The target is tail completion protein gp17 from Bacillus phage SPP1: MTWKLASRALQKATVENLESYQPLMEMVNQVTESPGKDDPYPYVVIGDQSSTPFETKSSFGENITMDFHVWGGTTRAEAQDISSRVLEALTYKPLMFEGFTFVAKKLVLAQVITDTDGVTKHGIIKVRFTINNN

The starting binder is a 119-residue nanobody: QLQLVESGGGLVQPGGSLRLSCEASGFTVSTNPSGWYRQAPGKQRELVAFIATSGSTEYADSVKGRFTISRDNAKNTVYLQMNSLRPEDTAIYYCAAILFRGGWWIDYWGKGTPVTVSS

The two are predicted to dock like this:
């Protein structure tokens, strides 16, 4: 099992959970890796990943931290609400992906900032996923 | 300490019904998300139905209108009512729950209960 395979599988699983969660999808126009220049706000962007391997006496696996970005919302409160729905979509049920067993998830960071333009709201959610390699 | 114990599986004819039960211990179903996944031979485990803490439900498209998830907080049990069963519903059905503790969301799984739909 390589870092590339777990990362790809995790991204697919998280996108599926996000897109299947209607309370989120009622508030955003899309979930994407690569928004187009003129794509309408609000939307969620799947951001960078980082991986740290681990071993125990009985298991081998990875901790993968994955970033999720909320762009848009007319107010800080709306951007916070969308960010909460992202976290709910990632955590309300087991993530399923091929060749890996999920163990746990941890919120690393959640914040909403105003972008350098002084207007656009930007939610940043970082979640650490603990998986065992089969 | 923490357990999910499924029951109610078995052999049933197409068009028939079964009710699966998942009794939880060590945590409460009223405050933790829980539900059902299934795994057919040679396939990946897939969602069947899930209840979020809020009470919102999610169903796989393949079971919508035929299956109903519910919970009984007094018995600390999650149910799956399966109606209009089809051969493609044949699988091992697993109860699952998410426990939030110490800043972590942790997955718990039962051992599974087999369901076979055949004539």
């Amino acid at each position: 099992m390589t870092w590339k395979l777990a990362s790809r599988a995790l991204q697919k699983a998280t996108v599926e959970n996000l897109e299947s969660y209607q309370p989120l999808m009622e508030m955003v126009n899309q979930v994407t890796e690569s928004p187009g220049k003129d794509d309408p706000y609000p939307y969620v962007v799947i951001g960078d990943q980082s991986s740290t391997p681990f071993e125990t006496k009985s298991s081998f696996g990875e901790n993968i931290t994955m970033d999720f970005h909320v762009w848009g919302g007319t107010t800080r409160a709306e951007a916070q609400d969308i960010s909460s729905r992202v976290l709910e979509a990632l955590t309300y049920k087991p993530l399923m992906f091929e060749g890996f067993t999920f163990v746990a998830k941890k919120l690393v960071l959640a914040q909403v900032i105003t972008d350098t333009d002084g207007v656009t709201k930007h939610g940043i959610i970082k979640v650490r996923f603990t998986i065992n390699n089969n | 300490q923490l357990q999910l114990v499924e029951s109610g599986g078995g052999l049933v004819q197409p068009g028939g019904s079964l009710r699966l039960s998942c009794e939880a211990s060590g945590f409460t179903v009223s405050t933790n998300p829980s539900g059902w996944y299934r795994q057919a031979p040679g396939k990946q485990r897939e969602l069947v139905a899930f209840i979020a803490t809020s009470g919102s439900t999610e169903y796989a498209d393949s079971v919508k209108g035929r299956f109903t998830i519910s919970r009984d907080n007094a018995k600390n049990t999650v149910y799956l009512q399966m109606n209009s069963l089809r051969p493609e519903d044949t699988a091992i059905y697993y109860c699952a729950a998410i426990l939030f503790r110490g800043g972590w969301w942790i997955d718990y799984w039962g051992k599974g209960t087999p369901v076979t739909v055949s004539s």

The site centres on target Tyr92, at the end of a helix, and the following loop, which carries target Lys93, Pro94 and Met96. Binder CDR1, CDR2 and framework residues cover this stretch, while CDR3 also pairs with the strand around target Lys105.

Numbering is sequential along each chain and follows no antibody scheme. Residues belong to the binder unless marked as the target's. All structures and binding outcomes here are computed predictions, and none has been measured.

## Design 1

W104L shrinks a CDR3 tryptophan that lies against target Ala104, Lys105, Lys106 and Arg128. Relative to the start, it is likely neutral for binding. Leucine reaches only target Lys106, which suggests that the ring's wider coverage adds little. The start remains the working design.

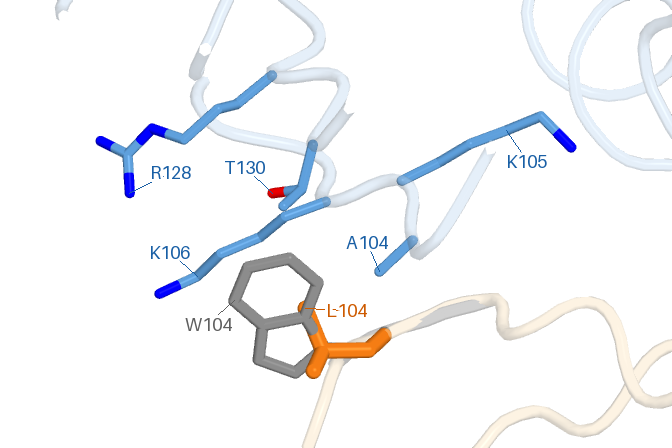
W104L, with the old side chain in gray, the new one in orange, and target residues including Ala104, Lys105, Lys106 and Arg128 in blue. These views use one predicted model apiece and draw its polar contacts as dashes; the text follows the consensus of the predictions, so the two can differ.

## Design 2

E58I replaces a CDR2 glutamate that hydrogen bonds to target Tyr92 and forms a salt bridge with target Lys93. The model predicts essentially unaltered binding, and the edit is dropped. Isoleucine rests on target Tyr92 and Leu47 meets target Lys93, so new packing may offset the lost polar contacts.

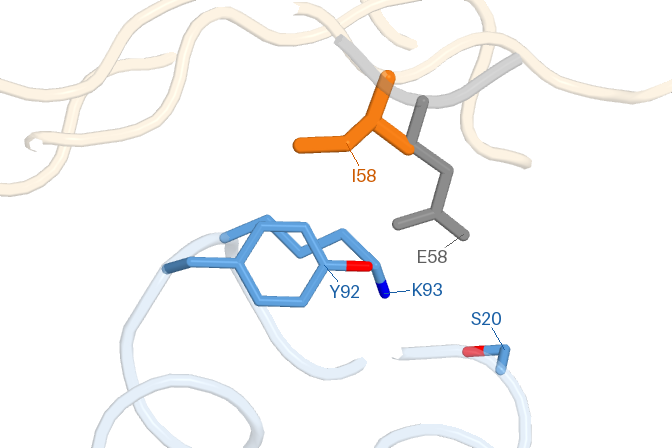
E58I beside target Ser20, Tyr92 and Lys93.

## Design 3

F50Y, E58H, W104E and W105M change two CDR2 residues over target Tyr92 to Pro94 and both CDR3 tryptophans along the target strand. My prediction is that they greatly weaken binding, so none is kept. The model finds no reliable placement for the binder. Losing the Trp105 ring against target Leu87, Thr91 and Leu107 is a plausible cause, though it is not isolated.

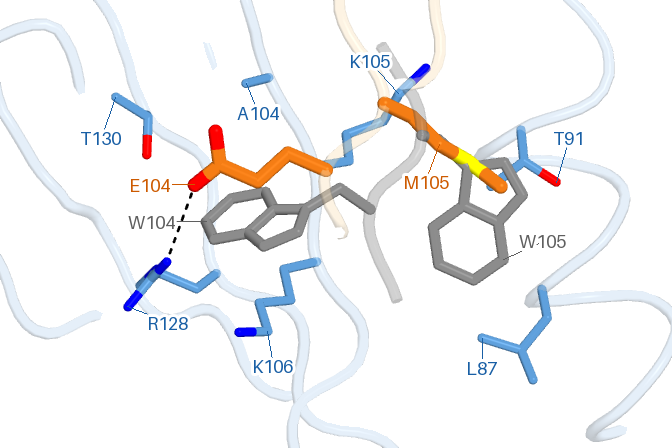
W105M and W104E near target Leu87, Thr91, Lys105 and Lys106.

## Design 4

A52Y enlarges a CDR2 alanine that has no consistent contact with the target. The predicted outcome is a gain of affinity, and this becomes the working design. Tyr52 lies against target Tyr92 and Lys93, probably covering surface that a methyl group cannot reach.

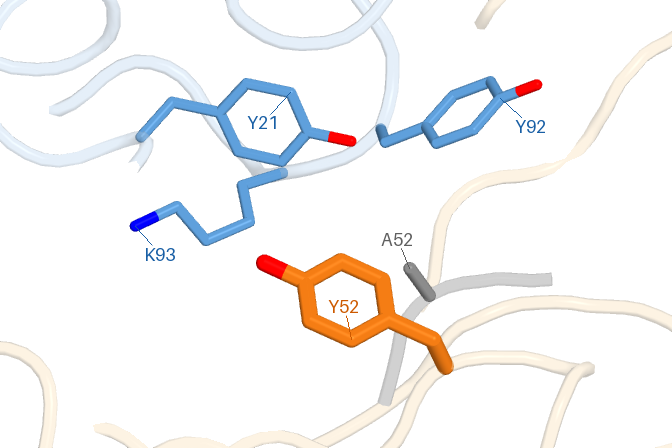
A52Y beside target Tyr21, Tyr92 and Lys93.

## Design 5

F50W enlarges the CDR2 ring resting on target Lys93 and Pro94. It is predicted to be slightly beneficial for binding and joins the working design. Tryptophan keeps that packing and hydrogen bonds to the backbone of target Tyr92. Its ring NH, a donor that phenylalanine lacks, may explain the gain.

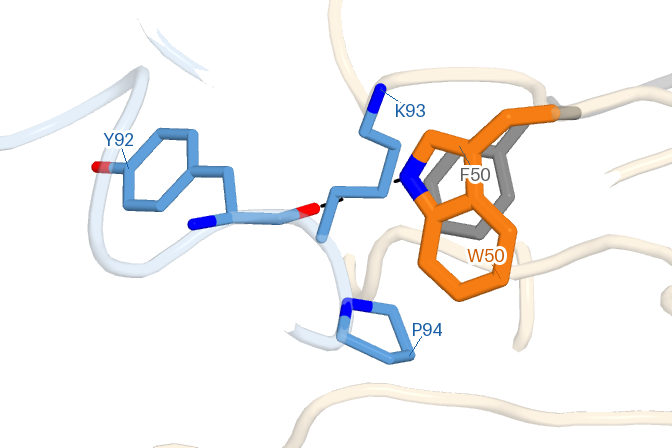
F50W beside target Tyr92, Lys93 and Pro94.

## Design 6

E58L removes a glutamate that now hydrogen bonds to target Ser20 while still pairing with target Lys93. The model suggests that binding is probably impaired, so Glu58 stays. Leucine touches only target Tyr92, which may not repay the lost polar contacts in this setting.

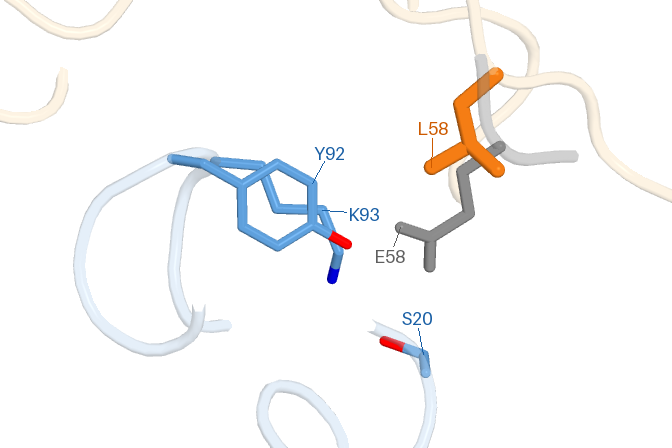
E58L near target Ser20, Tyr92 and Lys93.

## Design 7

P33S, E58I, I98V and W104Q span all three CDRs. Pro33 touches target Tyr92, Glu58 links target Ser20 and Lys93, Ile98 covers target Tyr92 to Pro94, and Trp104 lies along the target strand. I expect binding to be about unchanged, and the working design stands. Ser33 gains a hydrogen bond to the backbone of target Tyr92, while the salt bridges from positions 58 and 107 disappear. Gains and losses may cancel.

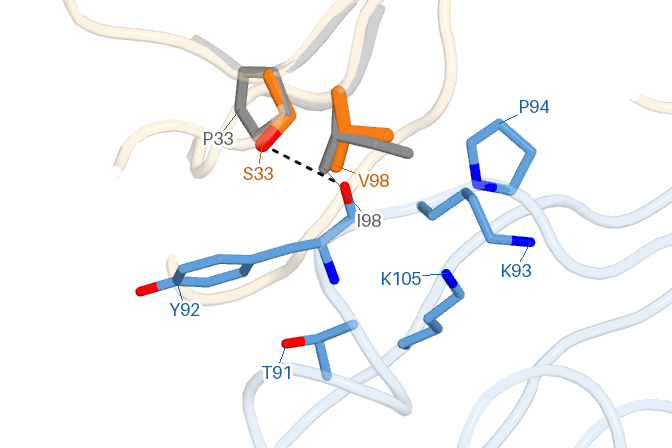
I98V and P33S around target Tyr92, Lys93 and Pro94.

## Design 8

I98A trims the CDR3 side chain covering target Tyr92, Lys93 and Pro94. The prediction is no appreciable change in affinity, and the edit is set aside. Alanine retains only the contact with target Tyr92, so bulk here seems dispensable.

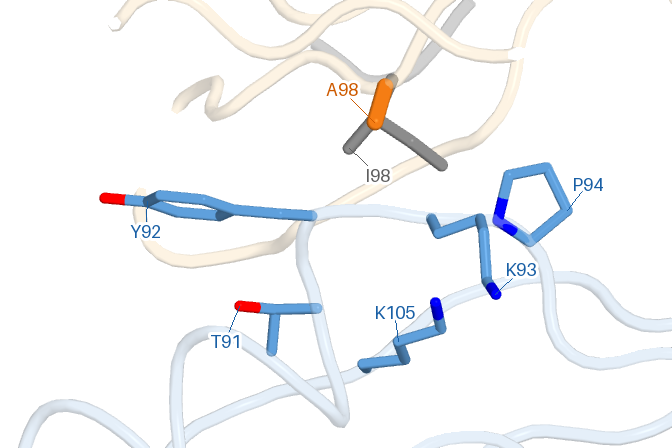
I98A beside target Tyr92, Lys93 and Pro94.

## Design 9

Y52R, A96I, W105T and D107I come together. Tyr52 touches target Tyr21 and Tyr92, Ala96 grazes target Pro94, Trp105 spans the target helix and strand, and Asp107 pairs with target Lys105. The set is predicted to be highly detrimental to binding and is discarded. No dependable bound structure emerges. Removing two aromatic rings and a salt bridge could explain this, but their shares are unknown.

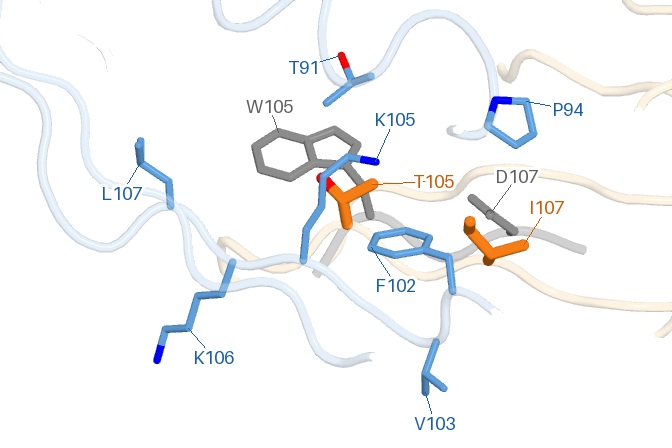
W105T and D107I near target Thr91, Pro94, Lys105 and Leu107.

## Design 10

Y52L, I98E, W105I and I106E replace three residues that touch target Tyr92, plus Ile106, which skims target Val103 and Ala104. The model gives severely impaired binding, and none is retained. Ile105 keeps the backbone hydrogen bond to target Lys105 but packs only against target Thr91, and Leu52 loses target Tyr21. Reduced packing and the cost of desolvating added charges may outweigh a new salt bridge from Glu98 to target Lys105.

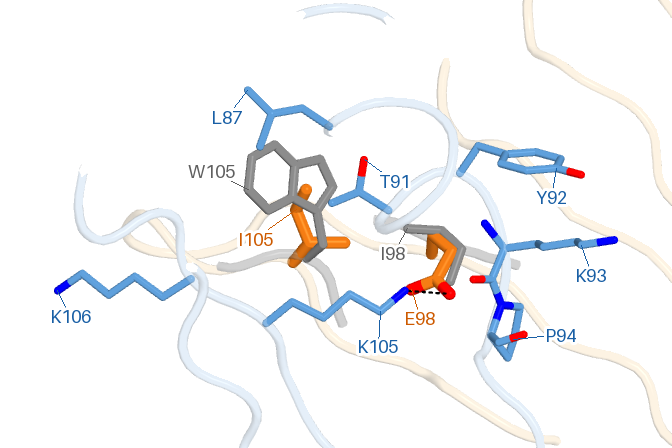
W105I and I98E near target Leu87, Thr91, Pro94 and Lys105.

## Design 11

W50F, Y52P, S56T and E58I rework CDR2. Ser56 has no stable contact, while the other three together engage target Ser20, Tyr21 and Tyr92 to Pro94. I expect these edits to weaken binding, so they are left behind. Phe50 cannot hydrogen bond to target Tyr92, Pro52 misses target Tyr21, and Ile58 gives up the glutamate's polar contacts. Any of these losses could contribute.

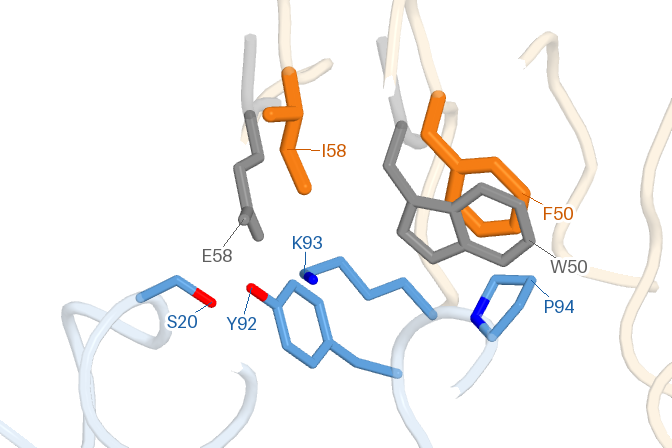
W50F and E58I beside target Ser20, Tyr92, Lys93 and Pro94.

## Design 12

P33S, T57I, I98V and W104Q revisit two contacts with target Tyr92 and one with the target strand, and also change Thr57, which has no regular target partner. The predicted outcome is higher affinity, and all four enter the working design.

Ser33 hydrogen bonds to the backbone of target Tyr92, Val98 preserves the isoleucine's contacts, and Gln104 touches target Ala104 and Lys106. Ile57 still has no partner, but Thr53 now meets target Tyr92 and Ser54 hydrogen bonds to target Tyr21. Design 7 differs only at positions 57 and 58, so the advantage presumably depends on adding Ile57, keeping Glu58, or both.

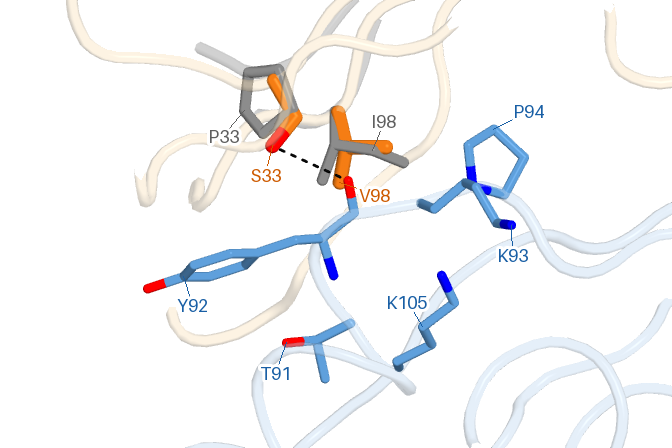
I98V and P33S near target Thr91, Tyr92, Lys93 and Pro94.

## Design 13

E58Y puts a ring in place of the glutamate linking target Ser20 and Lys93. It is likely neutral for binding and is not adopted. Tyr58 leans on target Ser20, while Tyr52 picks up a hydrogen bond to target Lys93, perhaps compensating for the salt bridge.

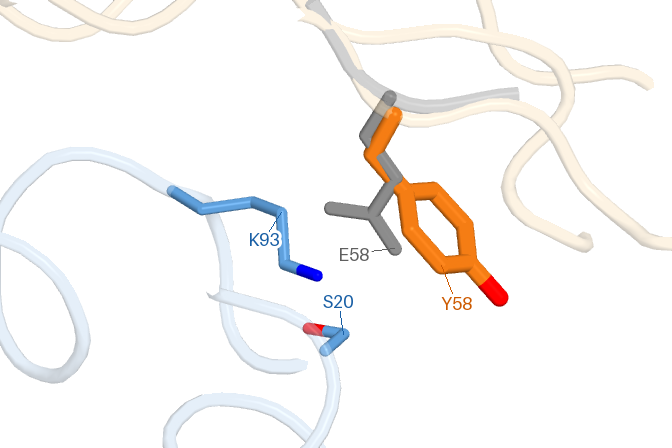
E58Y beside target Ser20 and Lys93.

## Design 14

W50F alone reverts the tryptophan that covers target Tyr92 to Pro94 and bonds to the backbone there. Modelled binding is impaired, so Trp50 stays. Phenylalanine touches the same three residues without the hydrogen bond, supporting the inference that the ring NH matters.

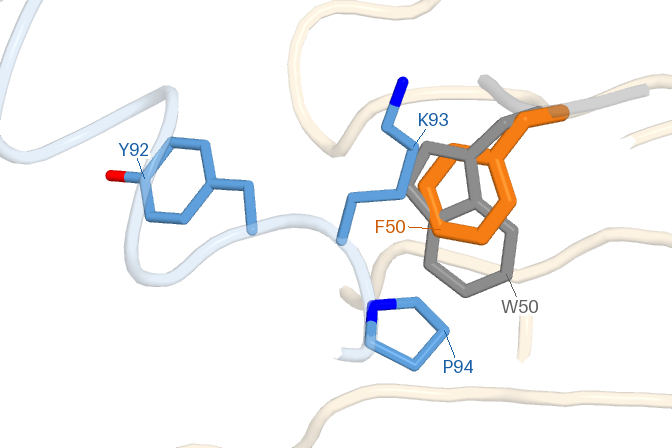
W50F near target Tyr92, Lys93 and Pro94.

## Design 15

W50F, Y52P, E58I and L99V change the CDR2 contacts with target Ser20, Tyr21 and Tyr92 to Pro94, plus a CDR3 leucine with no lasting contact. My prediction is that binding stays about the same, and the working design is unchanged. CDR2 loses contacts much as in design 11, but Ile106 gains target Phe102 and Ala104. CDR3 may be compensating, although Val99 makes no steady contact and the interface does not clearly explain the result.

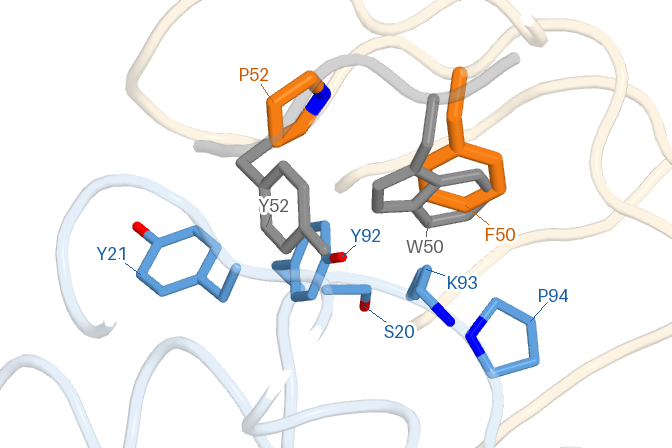
W50F and Y52P beside target Tyr21, Tyr92, Lys93 and Pro94.

## Design 16

S33P, Y52P, E58D and V98I alter three residues surrounding target Tyr92 and the glutamate between target Ser20 and Lys93. The predicted outcome is a large loss of affinity, and the set is rejected. Both prolines only brush target Tyr92, and Ile98 no longer packs against it. Asp58 keeps the salt bridge but loses target Ser20. A looser hold on target Tyr92 is a likely cause.

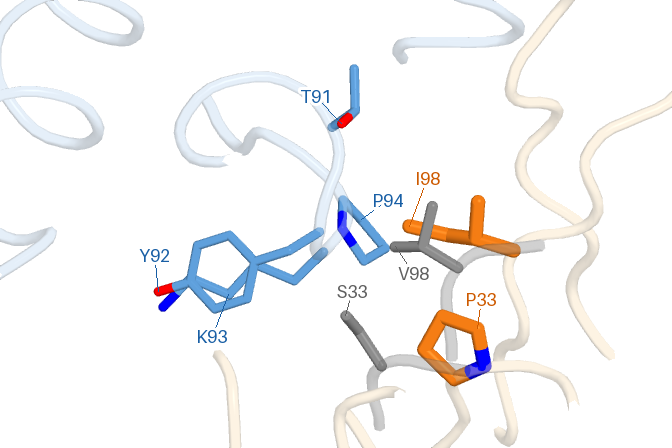
V98I and S33P around target Tyr92, Lys93 and Pro94.

## Design 17

Y52P alone removes the aromatic ring touching target Tyr21, Tyr92 and Lys93. It is predicted to be detrimental to binding, so Tyr52 stays. Proline reaches only target Tyr92, against which Ser33 and Thr53 no longer pack. Shorter reach and a constrained CDR2 backbone may both contribute.

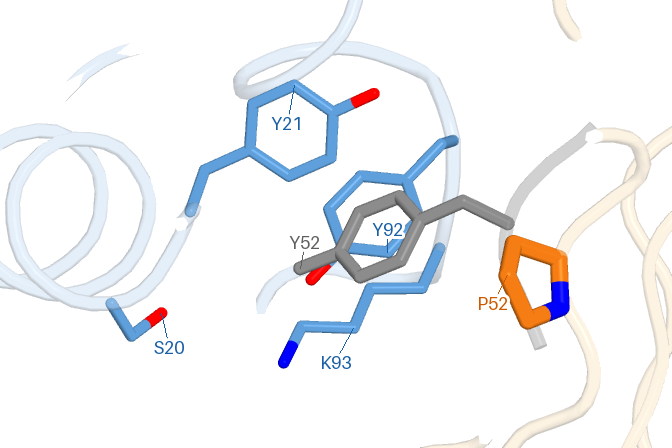
Y52P beside target Tyr21, Tyr92 and Lys93.

## The resulting binder

Design 12 is the best overall and is predicted to bind far better than the start. It carries P33S, F50W, A52Y, T57I, I98V and W104Q.

Its sequence is: QLQLVESGGGLVQPGGSLRLSCEASGFTVSTNSSGWYRQAPGKQRELVAWIYTSGSIEYADSVKGRFTISRDNAKNTVYLQMNSLRPEDTAIYYCAAVLFRGGQWIDYWGKGTPVTVSS

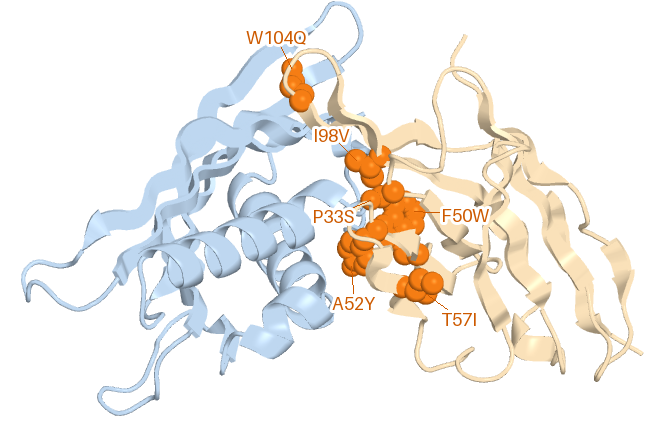
The whole final complex, with the target in pale blue, the binder in pale orange, and side chains that differ from the start as orange spheres.

## What the target wants

The predictions favor a binder that surrounds target Tyr92, Lys93 and Pro94. The clearest evidence is for tyrosine at 52, whose ring extends to target Tyr21, and tryptophan at 50, which combines packing with a hydrogen bond to the target backbone. Serine at 33 adds another such bond, although it and Ile57 are supported only as part of a group.

The favored designs also keep Trp105 between the target helix and strand, Asp107 by target Lys105, and framework Tyr37 and Trp109 over target Pro94 and Met96. Every design lacking Trp105 is predicted to bind far worse, but each carries other edits, and the framework positions are untested.

Positions 98 and 104 tolerate smaller side chains. Position 58 accepts isoleucine or tyrosine in the settings tried, but neither improves on glutamate, and leucine is probably worse. The predictions argue against phenylalanine at 50 or proline at 52 as single edits, and against combinations that strip the large ring from 105 or loosen several contacts with target Tyr92 at once.